# Side-chain recognition between a nanobody and the toxin RelE

The starting design was a nanobody that lay across a helical face of the toxin RelE, with its CDR3 loop reaching a neighbouring strand. All structures and binding effects described here were computed, not measured, and may be mistaken.

Target sequence: MDYKIKFLKNVTEKDLPSLPIKIESRVNKAIQERLTVDPVNLGEPLYHSFKGFRRLRVGDYRIMYCADTTKHEVTIVTIGHRDTIYEKALKVLKNHVFQ

Starting nanobody: QVQLVESGGGLVQAGGSLRLSCAASGLTFSDYSVAWFRRAPGKEREFVAAILSSGGSTYYADSVKGRFTISRDHAKNTVSLQMNSLRPEDTAVYYCAAGNVFDAATAADDSDYRYWGQGTRVTVSA

Structure prediction before any mutation:
């Protein structure tokens, strides 16, 4: 059963446009091959401030997401460079209610 | 630099056929979902057809289903729209778009397509 992919507004308006084109291509492939198929097992769980979220690695970039196994939905929360992704994610989480 | 260029538009009589093509430079179409949208004079842009990056699944607006066929040529890095049994209401500027789209529910939403061509005009006369 395939998962539907939803992007938070900040991802479509800021994160995706900021990616180098080759990274965006790899991000698309990673979402298609892993997150639509098995987002629970093919991504790494996060802890502490990010409990309930998961991560995929794409080179030096990270896709942070959460999965709703009941609705079969994946929500992409932010995409960014490994050095800045967690700071960006905290700002996003302050403005959103997940679960 | 990403560039999408549509071609194949023109004037055709009702009942006729046209084949539109979209060529991409600066990105690999196989890694993106590609869609055609159209805008008739005085109307909002509307979805026509999409082909997803994975598996090549295709989706069509109800108004064109059975008459239009979207296809992809990986070797040429192009996407085509074969339009048969054309009607005057198919008159519009047709746009090729590529985006981060992974299912049917989002395939028709133009906000999910980041890259756009300039459009090619199709006029269907009665």
């Amino acid at each position: 059963m395939d998962y539907k992919i939803k992007f938070l507004k900040n991802v479509t308006e800021k994160d995706l446009p900021s990616l180098p084109i080759k990274i965006e291509s790899r991000v698309n492939k990673a979402i298609q091959e892993r997150l639509t198929v098995d987002p629970v097992n093919l991504g790494e769980p996060l802890y502490h401030s990010f409990k309930g979220f998961r991560r995929l690695r794409v080179g030096d970039y990270r896709i942070m997401y959460c999965a709703d196994t009941t609705k079969h939905e994946v929500t992409i929360v932010t995409i960014g460079h490994r050095d800045t992704i967690y700071e960006k994610a905290l700002k996003v989480l302050k403005n959103h209610v997940f679960q | 630099q990403v560039q999408l260029v549509e071609s194949g538009g023109g004037l055709v009589q009702a009942g006729g056929s046209l084949r539109l093509s979209c060529a991409a430079s600066g990105l690999t179409f196989s890694d993106y979902s590609v869609a055609w949208f159209r805008r008739a004079p005085g109307k909002e842009r509307e979805f026509v057809a999409a082909i997803l990056s994975s598996g090549g699944s295709t989706y069509y607006a109800d108004s064109v289903k059975g008459r239009f066929t979207i296809s992809r040529d990986h070797a040429k890095n192009t996407v085509s729209l074969q339009m048969n049994s054309l009607r005057p209401e198919d008159t519009a500027v047709y746009y090729c778009a590529a985006g981060n789209v992974f299912d049917a529910a989002t395939a028709a939403d133009d906000s999910d397509y980041r890259y756009w061509g300039q459009g090619t005009r199709v006029t269907v006369s009665a």

Numbering runs sequentially along each chain and follows no antibody scheme. The binder's V2 and L27 rested on target I21, while D31 and Y32 in CDR1 together met target E24, S25 and N28. In CDR2, S54 hydrogen-bonded to target Q32. In CDR3, N100 touched target L16 and N28, F102 sat between strand and helix, D103 leaned on target K4, and R114 and Y115 converged on target E24.

## Round 1: S53M

The binder's S53, in CDR2, only grazed target Q32. With methionine there, the design came out far ahead in the prediction, and the substitution was kept. M53 lay against target N28, K29 and Q32, although binder Y32 lost its contact with target S25. The long, flexible side chain probably covered helix surface that serine could not reach.

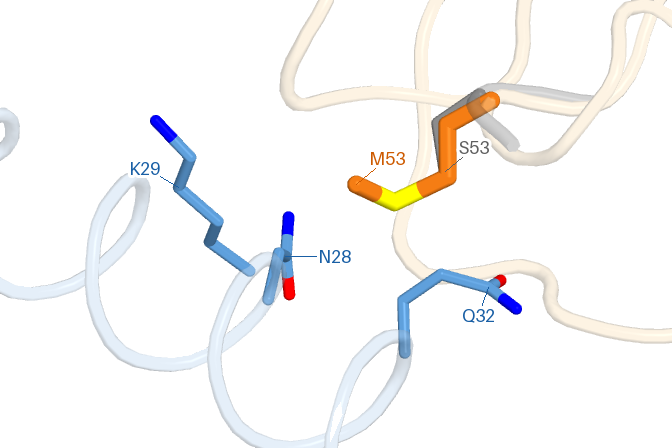
S53M beside target N28, K29 and Q32, with the old side chain gray, the new one orange and target residues blue. Each close-up shows one of several predicted models, with close polar atoms joined by dashes; the text goes by what most predictions agree on, which may be fewer bonds.

## Round 2: N100F + A108G

In CDR3, N100 touched target L16 and hydrogen-bonded to target E24 and N28, whereas A108 had no steady partner. Computed binding went down sharply. No reliable bound arrangement emerged, perhaps because phenylalanine added bulk without replacing the amide's hydrogen bonds. Glycine may also have loosened the loop.

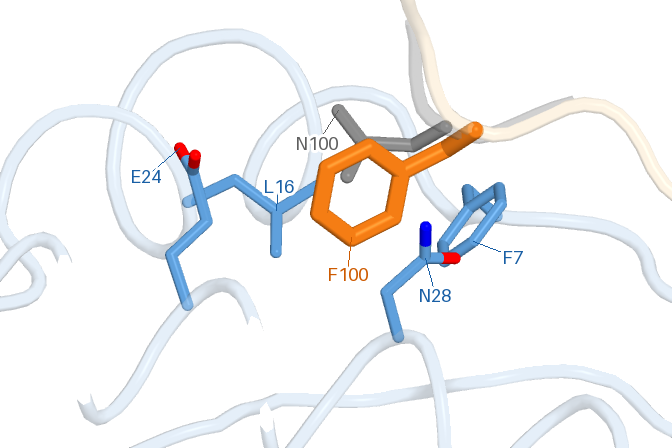
N100F among target F7, L16, E24 and N28.

## Round 3: D31F + Y32P

Binder D31 rested on target S25 and made a backbone hydrogen bond with target N28, while Y32 hydrogen-bonded to target E24. This variant fell far behind in the prediction and could not be placed with confidence. Proline removed the aromatic ring and may have bent CDR1, though its effect could not be separated from that of D31F.

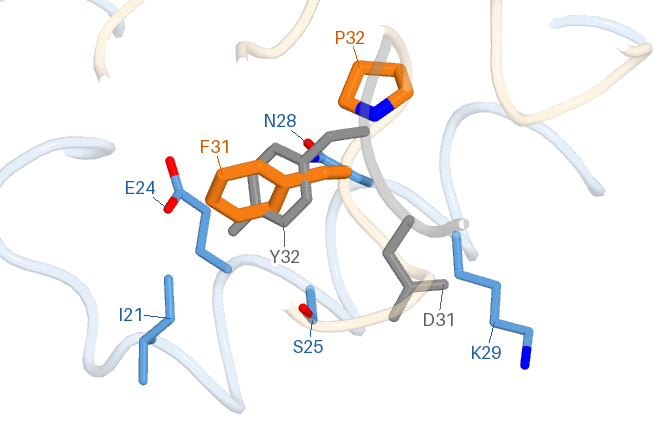
D31F + Y32P overlaid on the earlier pose, near target E24, S25 and N28.

## Round 4: Y32H + R114D

Both original residues engaged target E24, Y32 through a hydrogen bond and R114 through a salt bridge. The arginine also touched target P17. The result was a large drop in computed binding, with no dependable pose. Aspartate would have faced a glutamate, so attraction plausibly became repulsion.

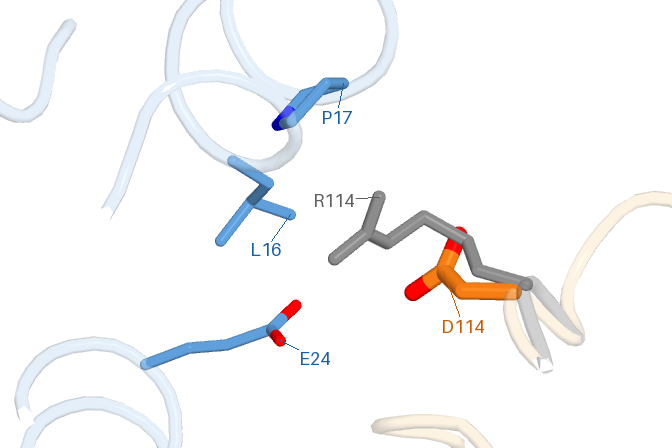
R114D overlaid on the earlier pose, with target L16, P17 and E24.

## Round 5: D31H + Y32R

These substitutions replaced the CDR1 residues lying against target S25 and E24, respectively. The pair came out far behind the best design so far in the prediction, and its position on the target was uncertain. Arginine might seem a natural partner for glutamate, but this site may have depended more on the shape of an aromatic ring.

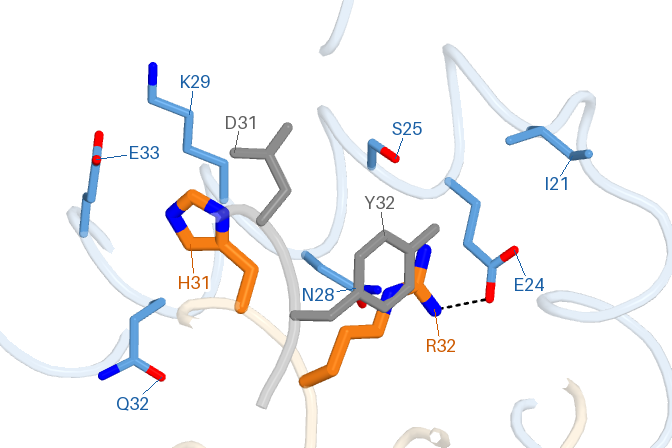
D31H + Y32R near target I21, E24, S25, N28 and K29.

## Round 6: F102W + R114S

Binder F102 nestled among target I5, F7, N28, I31 and Q32, and binder R114 paired with target E24. Replacing both sent computed binding steeply down. The complex had no well-defined geometry. Tryptophan may have been too large for the hollow, and serine could not supply a salt bridge.

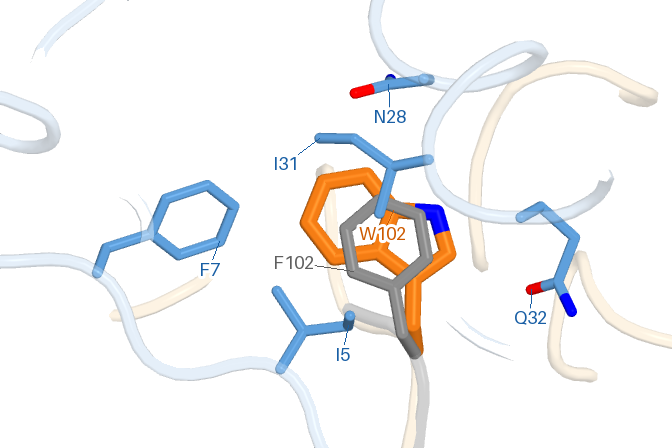
F102W overlaid on the earlier pose, among target I5, F7, N28, I31 and Q32.

## Round 7: Y32F + A105S

Binder Y32 both pressed against target E24 and hydrogen-bonded to it, while A105 in CDR3 made no lasting contact. Computed binding went up, and both substitutions were carried forward.

F32 gave up the hydrogen bond but spread across target I21, E24 and S25, and binder Y115 also gained contact with that isoleucine. S105 merely brushed target K4. Better nonpolar packing was a plausible cause, although neither substitution was tested alone.

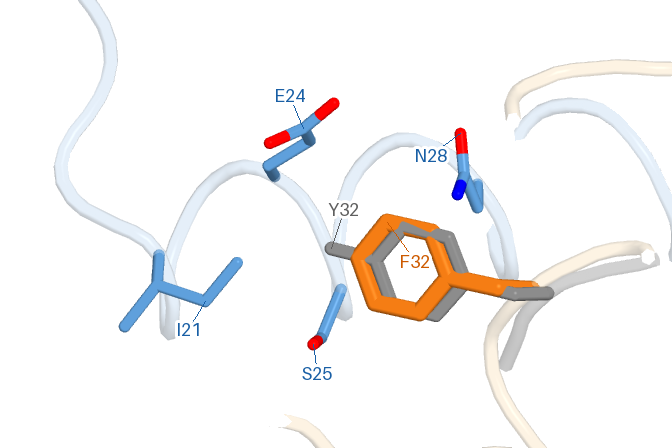
Y32F beside target I21, E24, S25 and N28.

## Round 8: D110E + D112L

Neither of these CDR3 aspartates touched the target consistently. The variant came out ahead in the prediction and became the best design so far.

E110 remained without a steady partner, but L112 settled against target F7. Elsewhere, binder L27 regained contact with target I21, and binder R114 hydrogen-bonded to the backbone of target L16. Leucine suits an aromatic neighbour better than a carboxylate does, which may explain the gain, though a contribution from D110E could not be excluded.

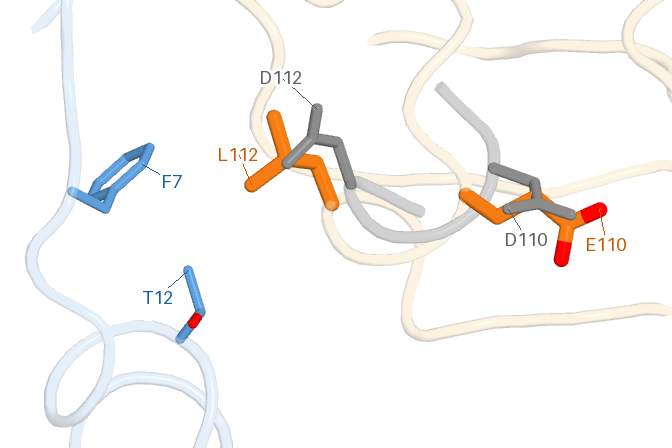
D110E + D112L with target F7 and T12.

## Round 9: S105K

The binder's S105 sat at the rim of the interface, just within reach of target K4. This substitution alone drove computed binding far down. The new lysine lay close to the target's lysine, making repulsion between their positive charges the likely cause. Even a position with little contact could carry a heavy predicted penalty.

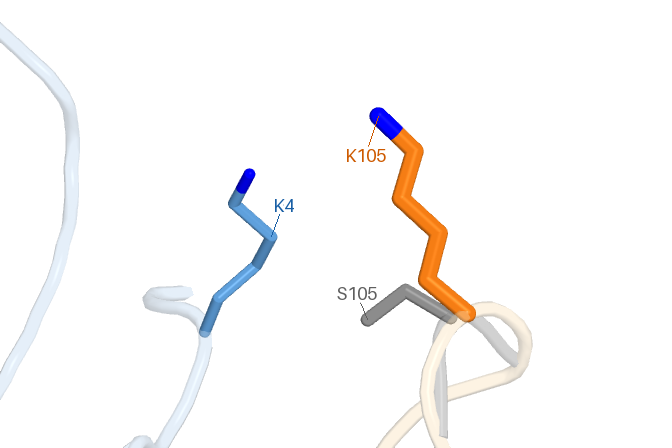
S105K next to target K4.

## Round 10: F102N + S105Y

Binder F102 filled the space between the target's strand and helix, while S105 skimmed target K4. The prediction put the double substitution far behind and gave no trustworthy placement. A small, polar asparagine was probably a poor match for target I5, F7 and I31, and tyrosine may have crowded the rim.

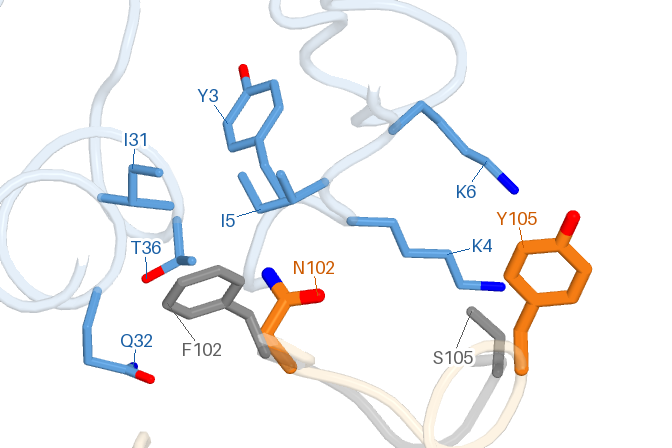
F102N + S105Y overlaid on the earlier pose, near target K4, I5, I31 and Q32.

## Round 11: F32Y + D103N

Binder F32 covered target I21, E24 and S25, and binder D103 leaned on target K4. Computed binding went down.

Y32 recovered its hydrogen bond to target E24 but no longer covered target I21 or S25. N103 kept the lysine contact and hydrogen-bonded to the backbone of target Y3 and I5, while binder R114 lost its hold on target L16. The added hydrogen bonds apparently did not repay the lost packing, perhaps because polar groups must shed water to form them.

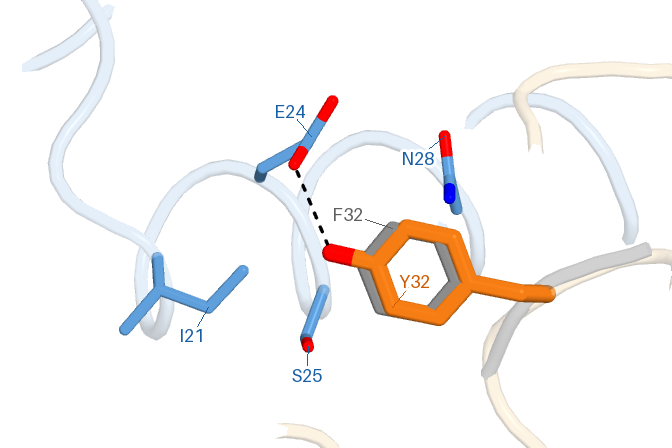
F32Y beside target I21, E24, S25 and N28.

## Round 12: D31G + Y115M

By this stage binder D31 lay against target S25 and formed a salt bridge with target K29. Binder Y115 touched target I21 and E24, hydrogen-bonding to the latter. The variant finished far behind in the prediction.

G31 kept only the backbone hydrogen bond with target N28, and M115 scarcely reached target I21. Binder L27 and R114 also lost contact with target I21 and L16, respectively. The combined loss of packing and polar pairing probably accounted for the decline.

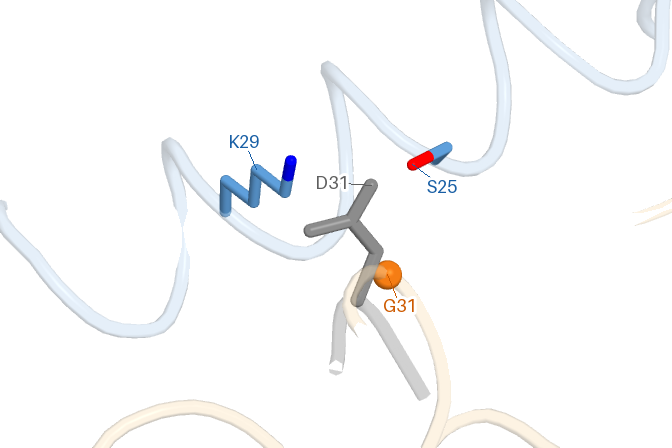
D31G with target S25 and K29.

## Round 13: M53Q

The binder's M53 stretched along target N28, K29 and Q32. With glutamine, computed binding went down. Q53 made only glancing contact with target N28 and Q32. Binder D31 also stopped packing against target K29, and binder R114 lost its hydrogen bond to target L16. Because glutamine and methionine are similar in length, nonpolar character seemed to matter as well as reach.

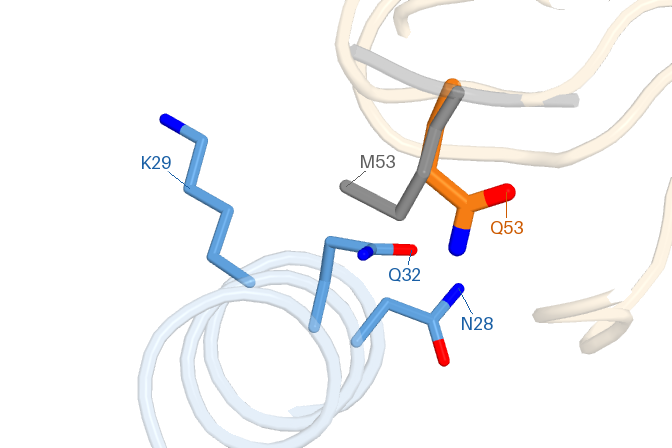
M53Q beside target N28, K29 and Q32.

## Round 14: F32D + R114H

Binder F32 lay over target I21, E24 and S25, while binder R114 linked target L16, P17 and E24. A steep fall in computed binding followed, and no convincing pose was found. Aspartate would have put negative charge beside the target's glutamate, and the shorter, mostly neutral histidine was unlikely to preserve the salt bridge.

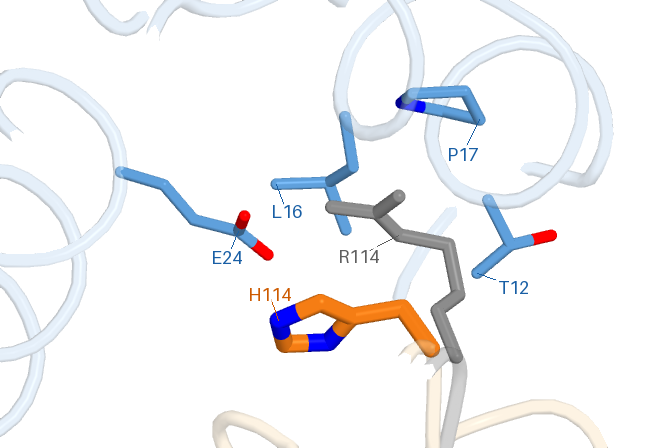
R114H overlaid on the earlier pose, with target T12, L16, P17 and E24.

## Round 15: D31N + F32N

Binder D31 paired with target K29, and its neighbour F32 rested on the same helix. With asparagine at both positions, the design came out far behind in the prediction. Its placement was unresolved, but losing both a complementary charge and an aromatic surface offered a reasonable explanation.

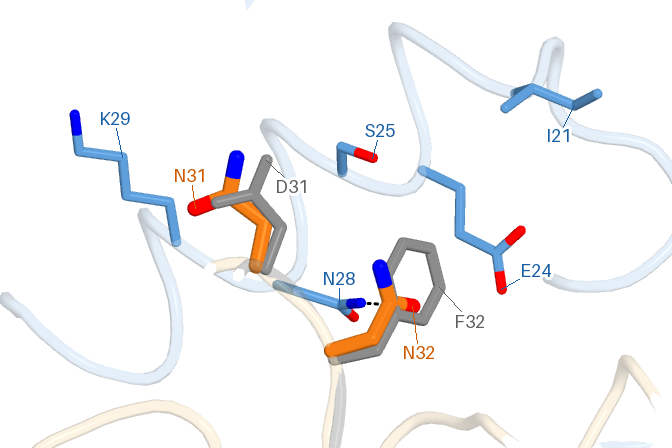
D31N + F32N overlaid on the earlier pose, near target I21, E24, S25 and K29.

## Round 16: N100M + D103E

Binder N100 touched target F7 and L16 and hydrogen-bonded to target E24 and N28, while binder D103 met target K4. Computed binding went down by a wide margin.

M100 contacted target F7, L16, E24, V27 and N28, but without the hydrogen bonds, and E103 only grazed target K4 and I5. Binder R114 gained hydrogen bonds to the backbone of target P17 and L19. Methionine may have covered polar groups while leaving them unsatisfied, although D103E could have shared the cost.

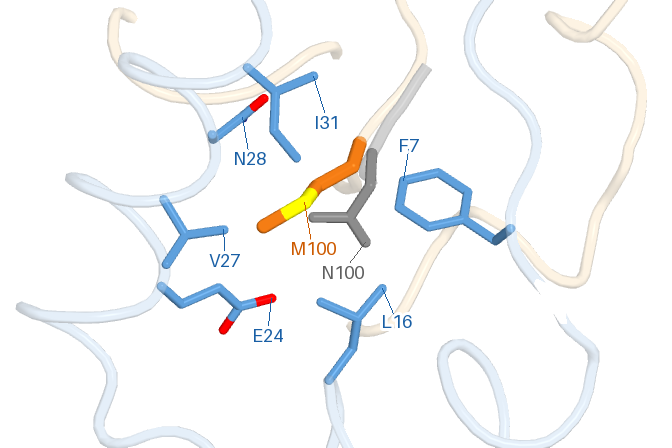
N100M among target F7, L16, E24, V27 and N28.

## Round 17: G26M + R114K

G26 in CDR1 lightly touched target I21. Binder R114 lay against target L16 and P17, hydrogen-bonded to the leucine's backbone and paired with target E24. The prediction left this variant far behind.

M26 added no firm contact, and K114 kept the arginine's interactions apart from packing against target L16. These small differences did not explain so large a loss.

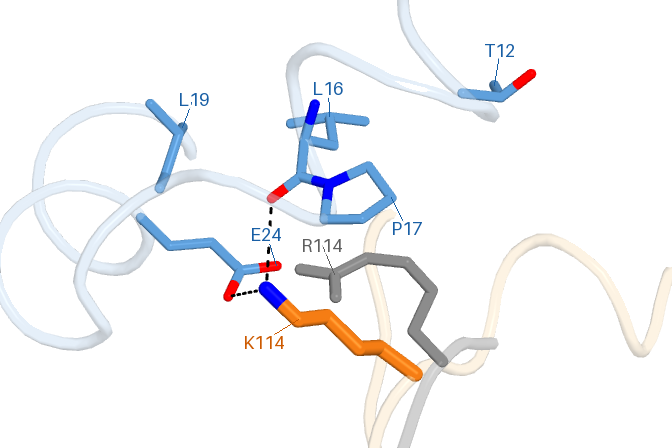
R114K near target L16, P17 and E24.

## Round 18: D31Q + F102W

Binder D31 supplied the salt bridge to target K29, and binder F102 occupied the hollow beside target I5, F7 and I31. Computed binding dropped heavily, leaving no reliable picture of the complex. Glutamine lacked the charge and tryptophan may have overfilled the hollow, so either could have been responsible.

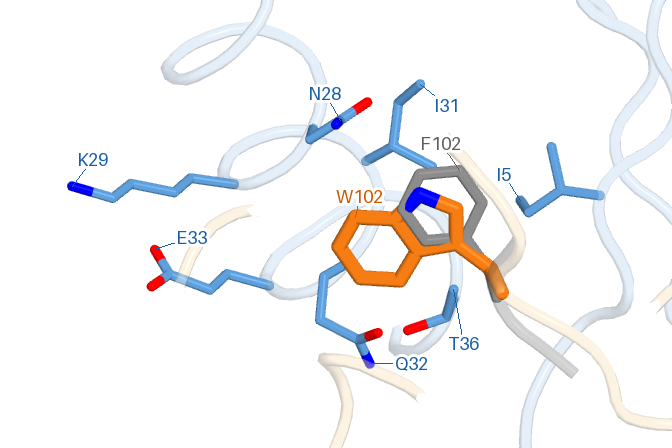
F102W overlaid on the earlier pose, near target I5, N28, I31 and Q32.

## The best design and what the predictions favored

The best design overall came from round 8 and carried Y32F + S53M + A105S + D110E + D112L. It came out far ahead of the starting nanobody in the prediction, with a confidently modelled interface.

Final nanobody: QVQLVESGGGLVQAGGSLRLSCAASGLTFSDFSVAWFRRAPGKEREFVAAILMSGGSTYYADSVKGRFTISRDHAKNTVSLQMNSLRPEDTAVYYCAAGNVFDASTAADESLYRYWGQGTRVTVSA

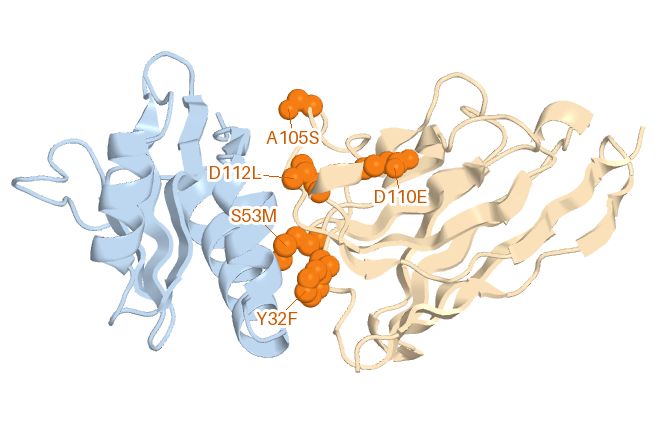
The whole final complex, with the target pale blue, the binder pale orange and side chains that differ from the start shown as orange spheres.

The predictions favored nonpolar side chains of fitting size on the binder: methionine at 53 along the target helix, phenylalanine at 32 beside target I21, phenylalanine at 102 between strand and helix, and leucine at 112 against target F7. Alongside these, they favored keeping specific polar partners, namely D31 for target K29, N100 for target E24 and N28, and R114 and Y115 for target E24. Only binder positions 53 and 105 were varied alone, so the other preferences were inferred from paired substitutions.

The changes to avoid were those that brought like charges together near target K4 or E24, replaced the phenyl ring at binder position 102, put a polar side chain in place of M53 or F32, or removed the polar partners. This target appeared to reward added nonpolar packing as long as its salt bridges and central hydrogen bonds stayed intact.